User: The target is 4a-hydroxytetrahydrobiopterin dehydratase from an unclassified Ferrovum: MTQLLPLTDQDIAQALSQTLNNWSYVSQRLIRKWHTKNWLESMAVVNQISIIAEKEQHHPNLTIKYSEVIVELYTHDINAITRLDVILADAIEKDIQGIIN

The starting nanobody is: QVQLQESGGGLVQPGGSLRLSCAASGSISSDDVYGWYRQTPGNQRELVATIESEGTTLYADSLKGRFTISRENAENTVYLQMNSLKPEDTAIYYCKYDDLDDPEDIYNYWGQGTQVTVSS

Predicted starting complex, target first:
């Protein structure tokens, strides 16, 4: 059984300094919002995030709206941010930023 | 739209103190996060501290105990109290504002930065 531990403040601050500087850390959640042109672009973003999440075997909360996609990450079983959340957030940021741009 | 204006930077001797301010104006929400980042030439911006609307803070580990982030919600202003300054603290300090209330808005805003120089 793999142990999942909450990340320290140092770990989270380092992630926010590097690839996740467009993410917000609030209430022990990592949150990212993308503005999209329309509902079809929002759906395209959500579909790509779904592919990434299945590859990483870790899944976000997603909110889709006509011109916006919101991603919320935390590890539900322990109600905290773990390395799985940062790994997934990093993968999402790298792939989605290259697509929406 | 949110505009951020940093102030309080300048030249200071090692061991000295400075207090940075960032005043936010425009479409300010009640559910937001302020942050301070700093950047030296040729490097990525590094997180210094964040503060949530109810006061919860996050600090970069190397700065904990020397720097204190605080906010005045009535004035839409965030502060960074910097004590025991060292030459390695020399950088441009940027204010960041994250709007969490309205998912329809652009939600990450950055100021233009204020220079802090600690003479060796």
């Amino acid at each position: 059984m793999t142990q999942l531990l909450p990340l320290t403040d140092q770990d989270i601050a380092q992630a926010l300094s590097q690839t996740l500087n467009n993410w917000s850390y609030v209430s022990q959640r990592l949150i990212r919002k993308w503005h999209t042109k329309n509902w079809l672009e929002s759906m395209a973003v959500v579909n790509q995030i779904s592919i990434i999440a299945e590859k990483e075997q870790h899944h976000p909360n997603l909110t889709i709206k006509y011109s916006e996609v919101i991603v919320e990450l935390y590890t539900h079983d322990i109600n905290a941010i773990t390395r799985l959340d940062v790994i997934l957030a990093d993968a999402i940021e790298k792939d989605i930023q290259g697509i929406i741009n | 739209q949110v505009q951020l204006q940093e102030s309080g930077g300048g030249l200071v001797q090692p061991g000295g103190s400075l207090r940075l301010s960032c005043a936010a104006s425009g479409s300010i929400s009640s559910d937001d996060v302020y942050g301070w980042y700093r950047q030296t030439p040729g490097n990525q911006r590094e997180l210094v501290a964040t503060i949530e609307s109810e006061g919860t803070t996050l600090y970069a580990d190397s700065l904990k105990g020397r720097f204190t982030i605080s906010r005045e919600n009535a004035e839409n202003t965030v502060y960074l109290q910097m004590n025991s300054l060292k030459p390695e603290d020399t950088a441009i300090y940027y204010c960041k504002y994250d709007d969490l209330d309205d998912p329809e808005d652009i939600y990450n805003y950055w100021g233009q930065g204020t220079q802090v120089t600690v003479s060796s």

Where do they meet?

Model: Numbering runs sequentially along each chain. The binder's L47, L58 and D61 lie against the target helix spanning D9 to S17, while its CDR loops cover strands bearing target S24, V26, K33 and E68. All structures and outcomes here are computed, not measured. Each variant builds on the best design so far and is compared with it.

User: What does V33L/D98S/Y107T do? Binder V33 rests on target V26, D98 and Y107 hydrogen-bond to target S24, and Y107 also leans on target K33.

Model: Predicted binding is far weaker, with no reliable pose. Shortening two CDR3 side chains may strip support from target S24, though the CDR1 mutation could contribute.

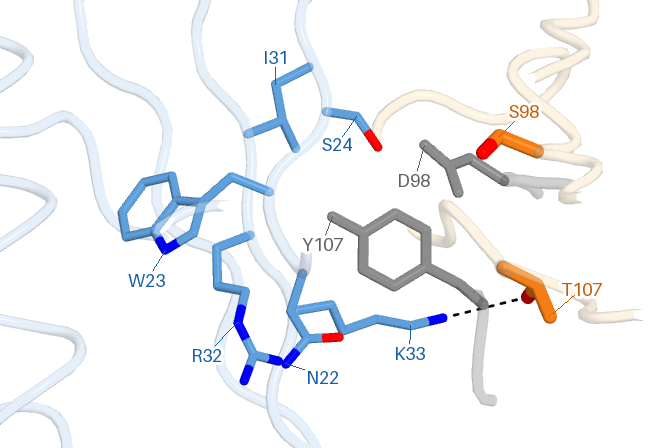
Y107T and D98S near target S24 and K33, with old side chains gray, new ones orange and target residues blue. Here and below, any dashes link polar atoms that lie close in one sampled model; some don't hold up in repeat predictions, and the text doesn't count them.

User: And T56S/N108Q? T56 in CDR2 has no steady contact, and N108 in CDR3 grazes target N22 and S24.

Model: It comes out behind in the prediction. Q108 hydrogen-bonds to target S24 and the N22 backbone, but binder D98 loses its packing and D105 nears the like-charged target E68, which may outweigh the gains.

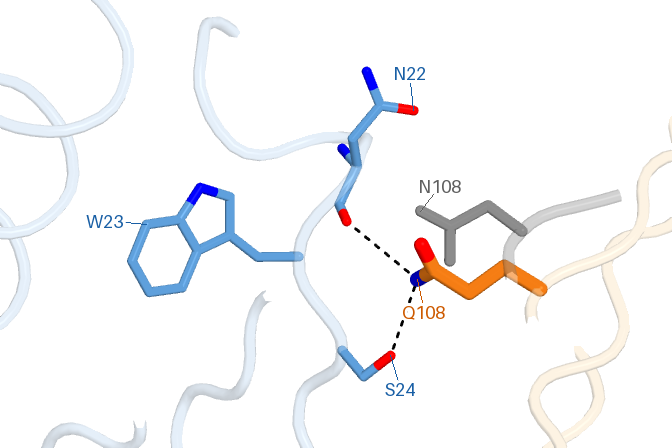
N108Q beside target N22, W23 and S24.

User: What about Y59N/D98R? Y59 brushes target A13, and D98 bonds to target S24.

Model: Computed binding goes down sharply, leaving no dependable pose. Long, positive arginine probably cannot reproduce aspartate's close fit.

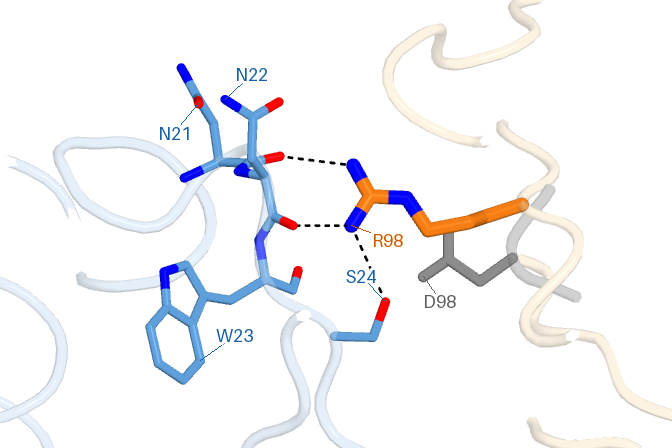
D98R near target N21 through S24.

User: L58G/Y59D changes CDR2, where L58 packs against target D9 and A13, and Y59 skims the latter. What happens?

Model: This is a much poorer predicted binder, with uncertain placement. Glycine removes the packing side chain, and aspartate adds charge near an acidic part of the helix; either could hurt.

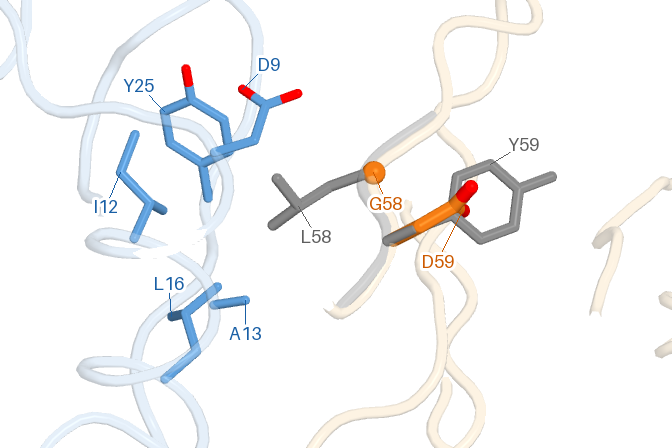
L58G/Y59D laid onto the earlier design's pose, near target D9 and A13.

User: How does D98N/D102Q/Y107H fare? D98 and Y107 bond to target S24, and D102 grazes target K33.

Model: It falls far behind in the prediction and has no settled pose. Altering both partners of target S24 is a plausible cause.

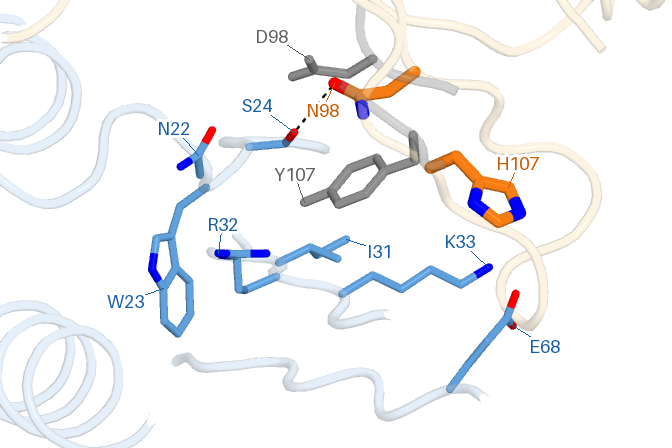
Y107H and D98N around target S24 and K33.

User: And Y59H/N108M, replacing light contacts with target A13, N22 and S24?

Model: Predicted binding is weaker. M108 packs against target S24 and binder D105 gains a salt bridge to target K65, but Y107 stops packing against target K33, perhaps the costlier change.

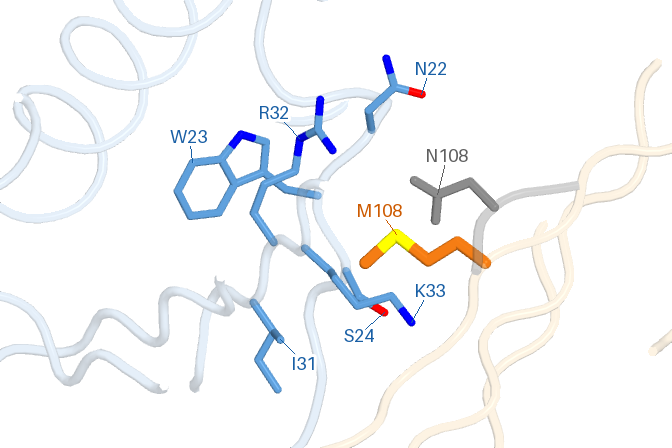
N108M near target N22, S24 and K33.

User: What of E52D/L100E/P103A? E52 and L100 cover target V26, E52 bonds to the target S27 backbone, and P103 meets target E68.

Model: Computed binding drops steeply. E100 gains hydrogen bonds to target S24 and K33, but the shorter D52 loses its bond, and binder V33 comes off target V26. Looser packing there may be responsible.

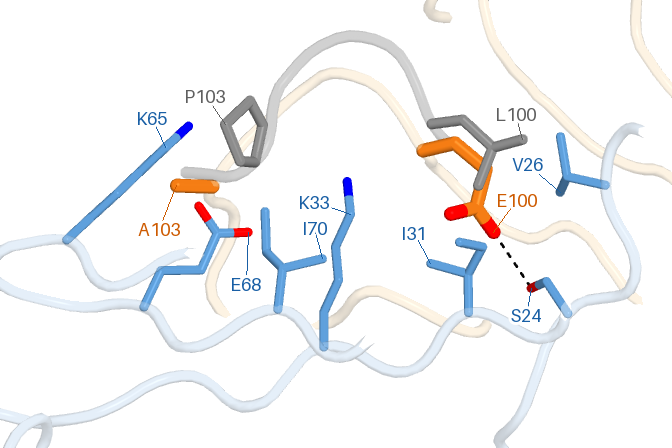
L100E and P103A near target V26, K33 and E68.

User: What about P103N alone, replacing that proline against target E68?

Model: It is a better predicted binder and becomes the best design so far. N103 only brushes target E68, so the contacts do not explain the gain.

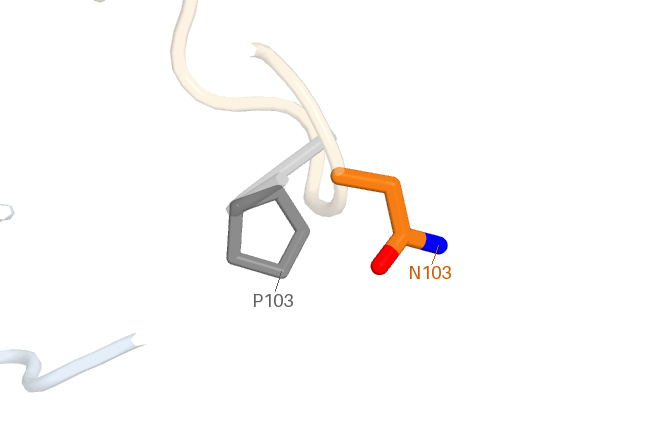
P103N with the old binder laid onto the new pose, and no target residue close enough to draw.

User: And L58W/L100Y/N103K? L58 sits on the target helix, L100 touches target V26 and K33, and N103 skims target E68.

Model: Predicted binding is much weaker, without a trustworthy pose. The aromatic rings may be too bulky for the spaces the leucines fill.

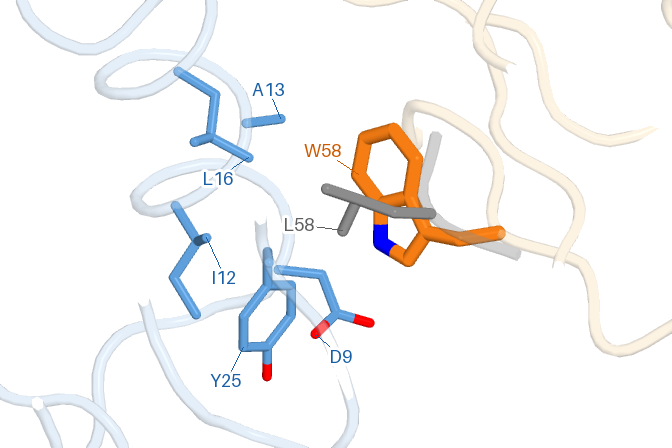
L58W beside target D9, A13 and Y25.

User: What does D102T/D105P/Y107W do? D102 now pairs with target K65 but lies near target E68, D105 rests on target H35, and Y107 contacts target S24 and K33.

Model: Computed binding goes up, and all three mutations carry forward. W107 spreads over target W23, S24, R32 and K33, bonding to the last one's backbone, while P105 stays on target H35. T102 gives up both the salt bridge and the like-charge contact. Broader packing and less repulsion may both help, but their shares are unknown.

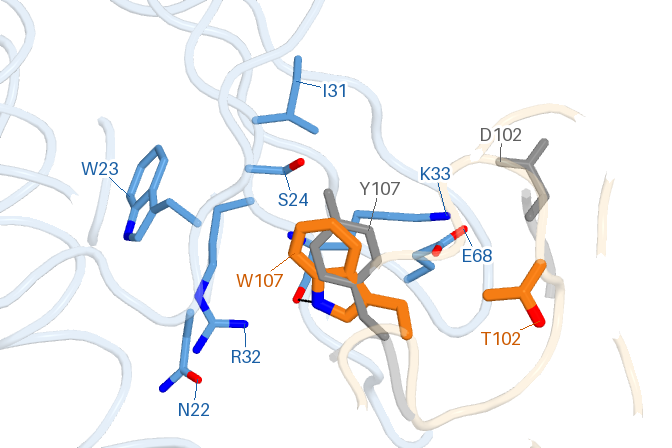
Y107W and D102T near target S24, R32, K33 and E68.

User: How about D98W/L100Y/P105Y, at residues touching target S24, V26 and H35 respectively?

Model: It is a far poorer predicted binder, and no convincing pose emerges. Three larger rings probably crowd CDR3 against the strands.

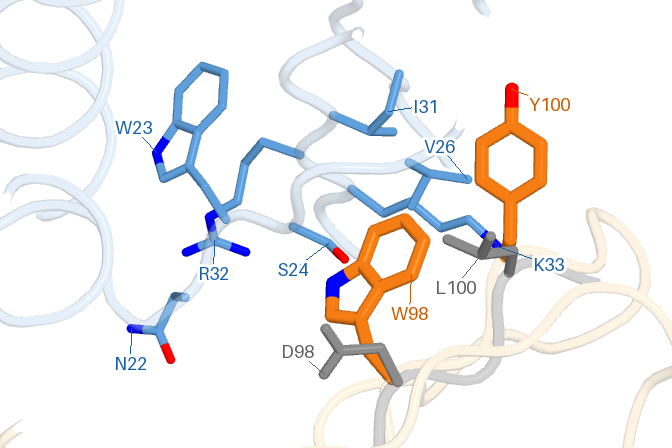
L100Y and D98W near target S24, V26 and K33.

User: And P105L alone, at the contact with target H35?

Model: Computed binding goes down. Leucine keeps that contact, suggesting that proline's value lies in shaping the loop.

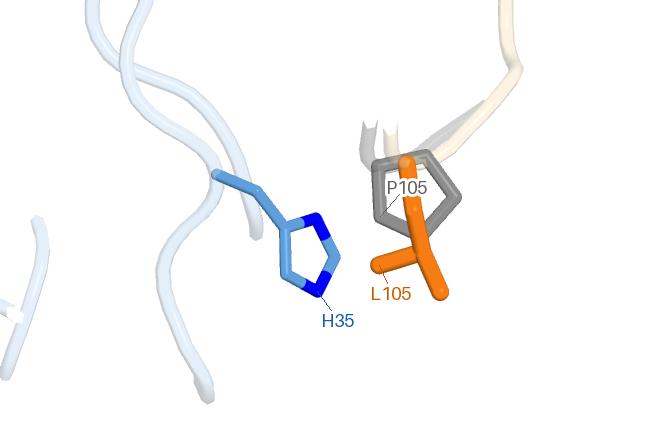
P105L beside target H35.

User: What happens with E52Q/D101Y/N108Y? E52 holds target V26 and S27, while D101 and N108 graze target K33 and N22 respectively.

Model: It comes out far behind in the prediction. Y108 bonds to target N22, but Q52 loses its hydrogen bond, and binder V33 and L58 slip off target V26 and Y25. Those losses along one strand likely dominate.

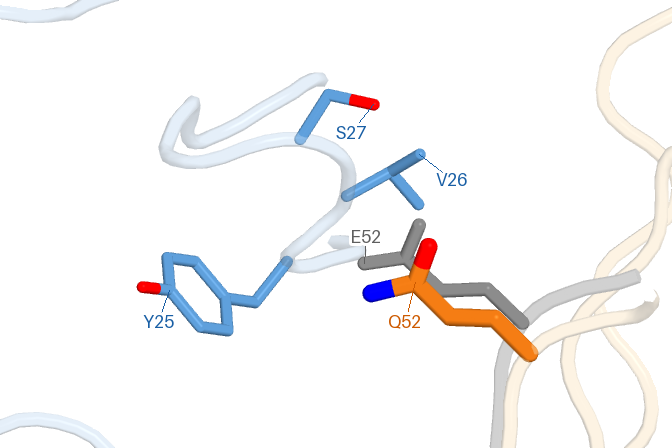
E52Q beside target Y25, V26 and S27.

User: What does T56S/N108Q do on the current design? T56 still lacks a steady partner, and N108 brushes target N22.

Model: Predicted binding is stronger, making this the best design so far. S56 makes no steady contact, while Q108 packs against target N22 and bonds to the target N22 and W23 backbones, although binder K96 and W107 lose contacts with target W23. This pair hurt earlier, so the remodelled CDR3 may position glutamine more favorably.

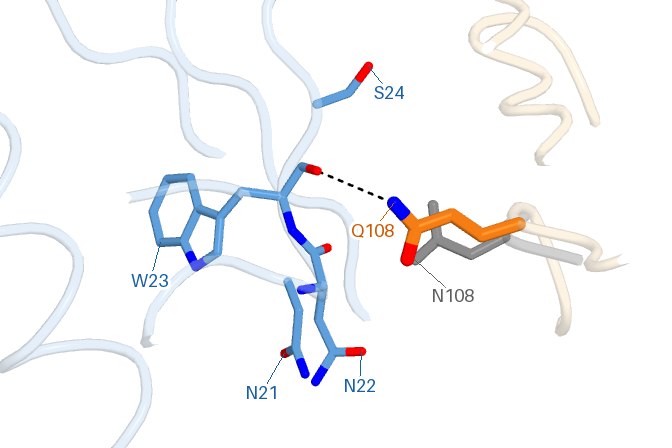
N108Q near target N22 and W23.

User: And E52Q/D101Y, with E52 on target V26 and S27, and D101 skimming target K33?

Model: It is a poorer predicted binder. Q52 adds a bond to target S27 and Y101 remains peripheral, but binder V33 and Q44 lose their packing on target V26 and Q18, which may matter more.

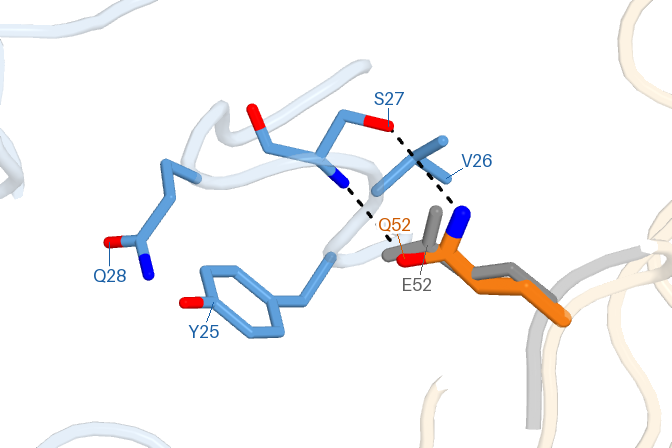
E52Q near target V26, S27 and Q28.

User: What about D98S/P105D/Q108N? D98 packs against and bonds to target S24, P105 meets target H35, and Q108 bonds to target N22 and W23.

Model: Computed binding falls a long way. D105 gains a bond to target H35, but S98 keeps only its hydrogen bond and N108 only its bond to target N22. Shorter reach and a looser loop could both contribute.

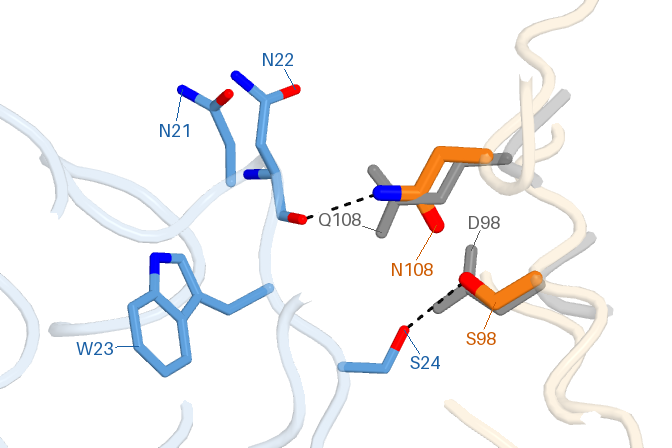
Q108N and D98S near target N22, W23 and S24.

User: And E52Q/L58M/T102I? E52 contacts target V26 and S27, L58 lies on target D9 and Y25, and T102 grazes target K33 and E68.

Model: Predicted binding is weaker. M58 keeps leucine's partners, and Q52 and CDR3 gain hydrogen bonds. Yet binder V33 leaves target V26, as in every variant replacing E52, hinting that glutamate supports this packing.

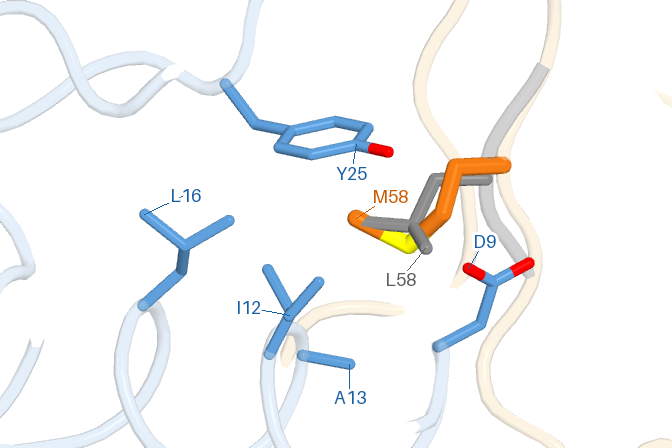
L58M beside target D9 and Y25.

User: Which design is best overall?

Model: The one carrying T56S/D102T/P103N/D105P/Y107W/N108Q, a far better predicted binder than the start, with a confidently modelled interface: QVQLQESGGGLVQPGGSLRLSCAASGSISSDDVYGWYRQTPGNQRELVATIESEGSTLYADSLKGRFTISRENAENTVYLQMNSLKPEDTAIYYCKYDDLDTNEPIWQYWGQGTQVTVSS

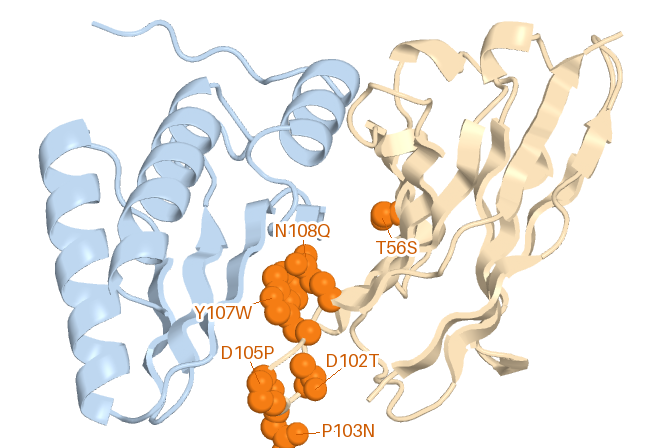
The final complex, with the target pale blue, the binder pale orange and side chains that differ from the start as orange spheres.

User: What does this target want from a binder?

Model: The predictions favor a compact aspartate at binder position 98 against target S24, a broad tryptophan at 107 across target S24, R32 and K33, and, alongside these, glutamine at 108 reaching the target N22 and W23 backbones. They favor binder V33, E52 and L100 around target V26, and leucines at 47 and 58 along the helix. Proline suits 105, while asparagine is preferred to it at 103; only these two preferences rest on single mutations.

Variants that replace D98 or E52, put aromatic rings at 58 or 100, or strip 58 to glycine all fall behind in the predictions. Extra hydrogen bonds often fail to make up for lost packing.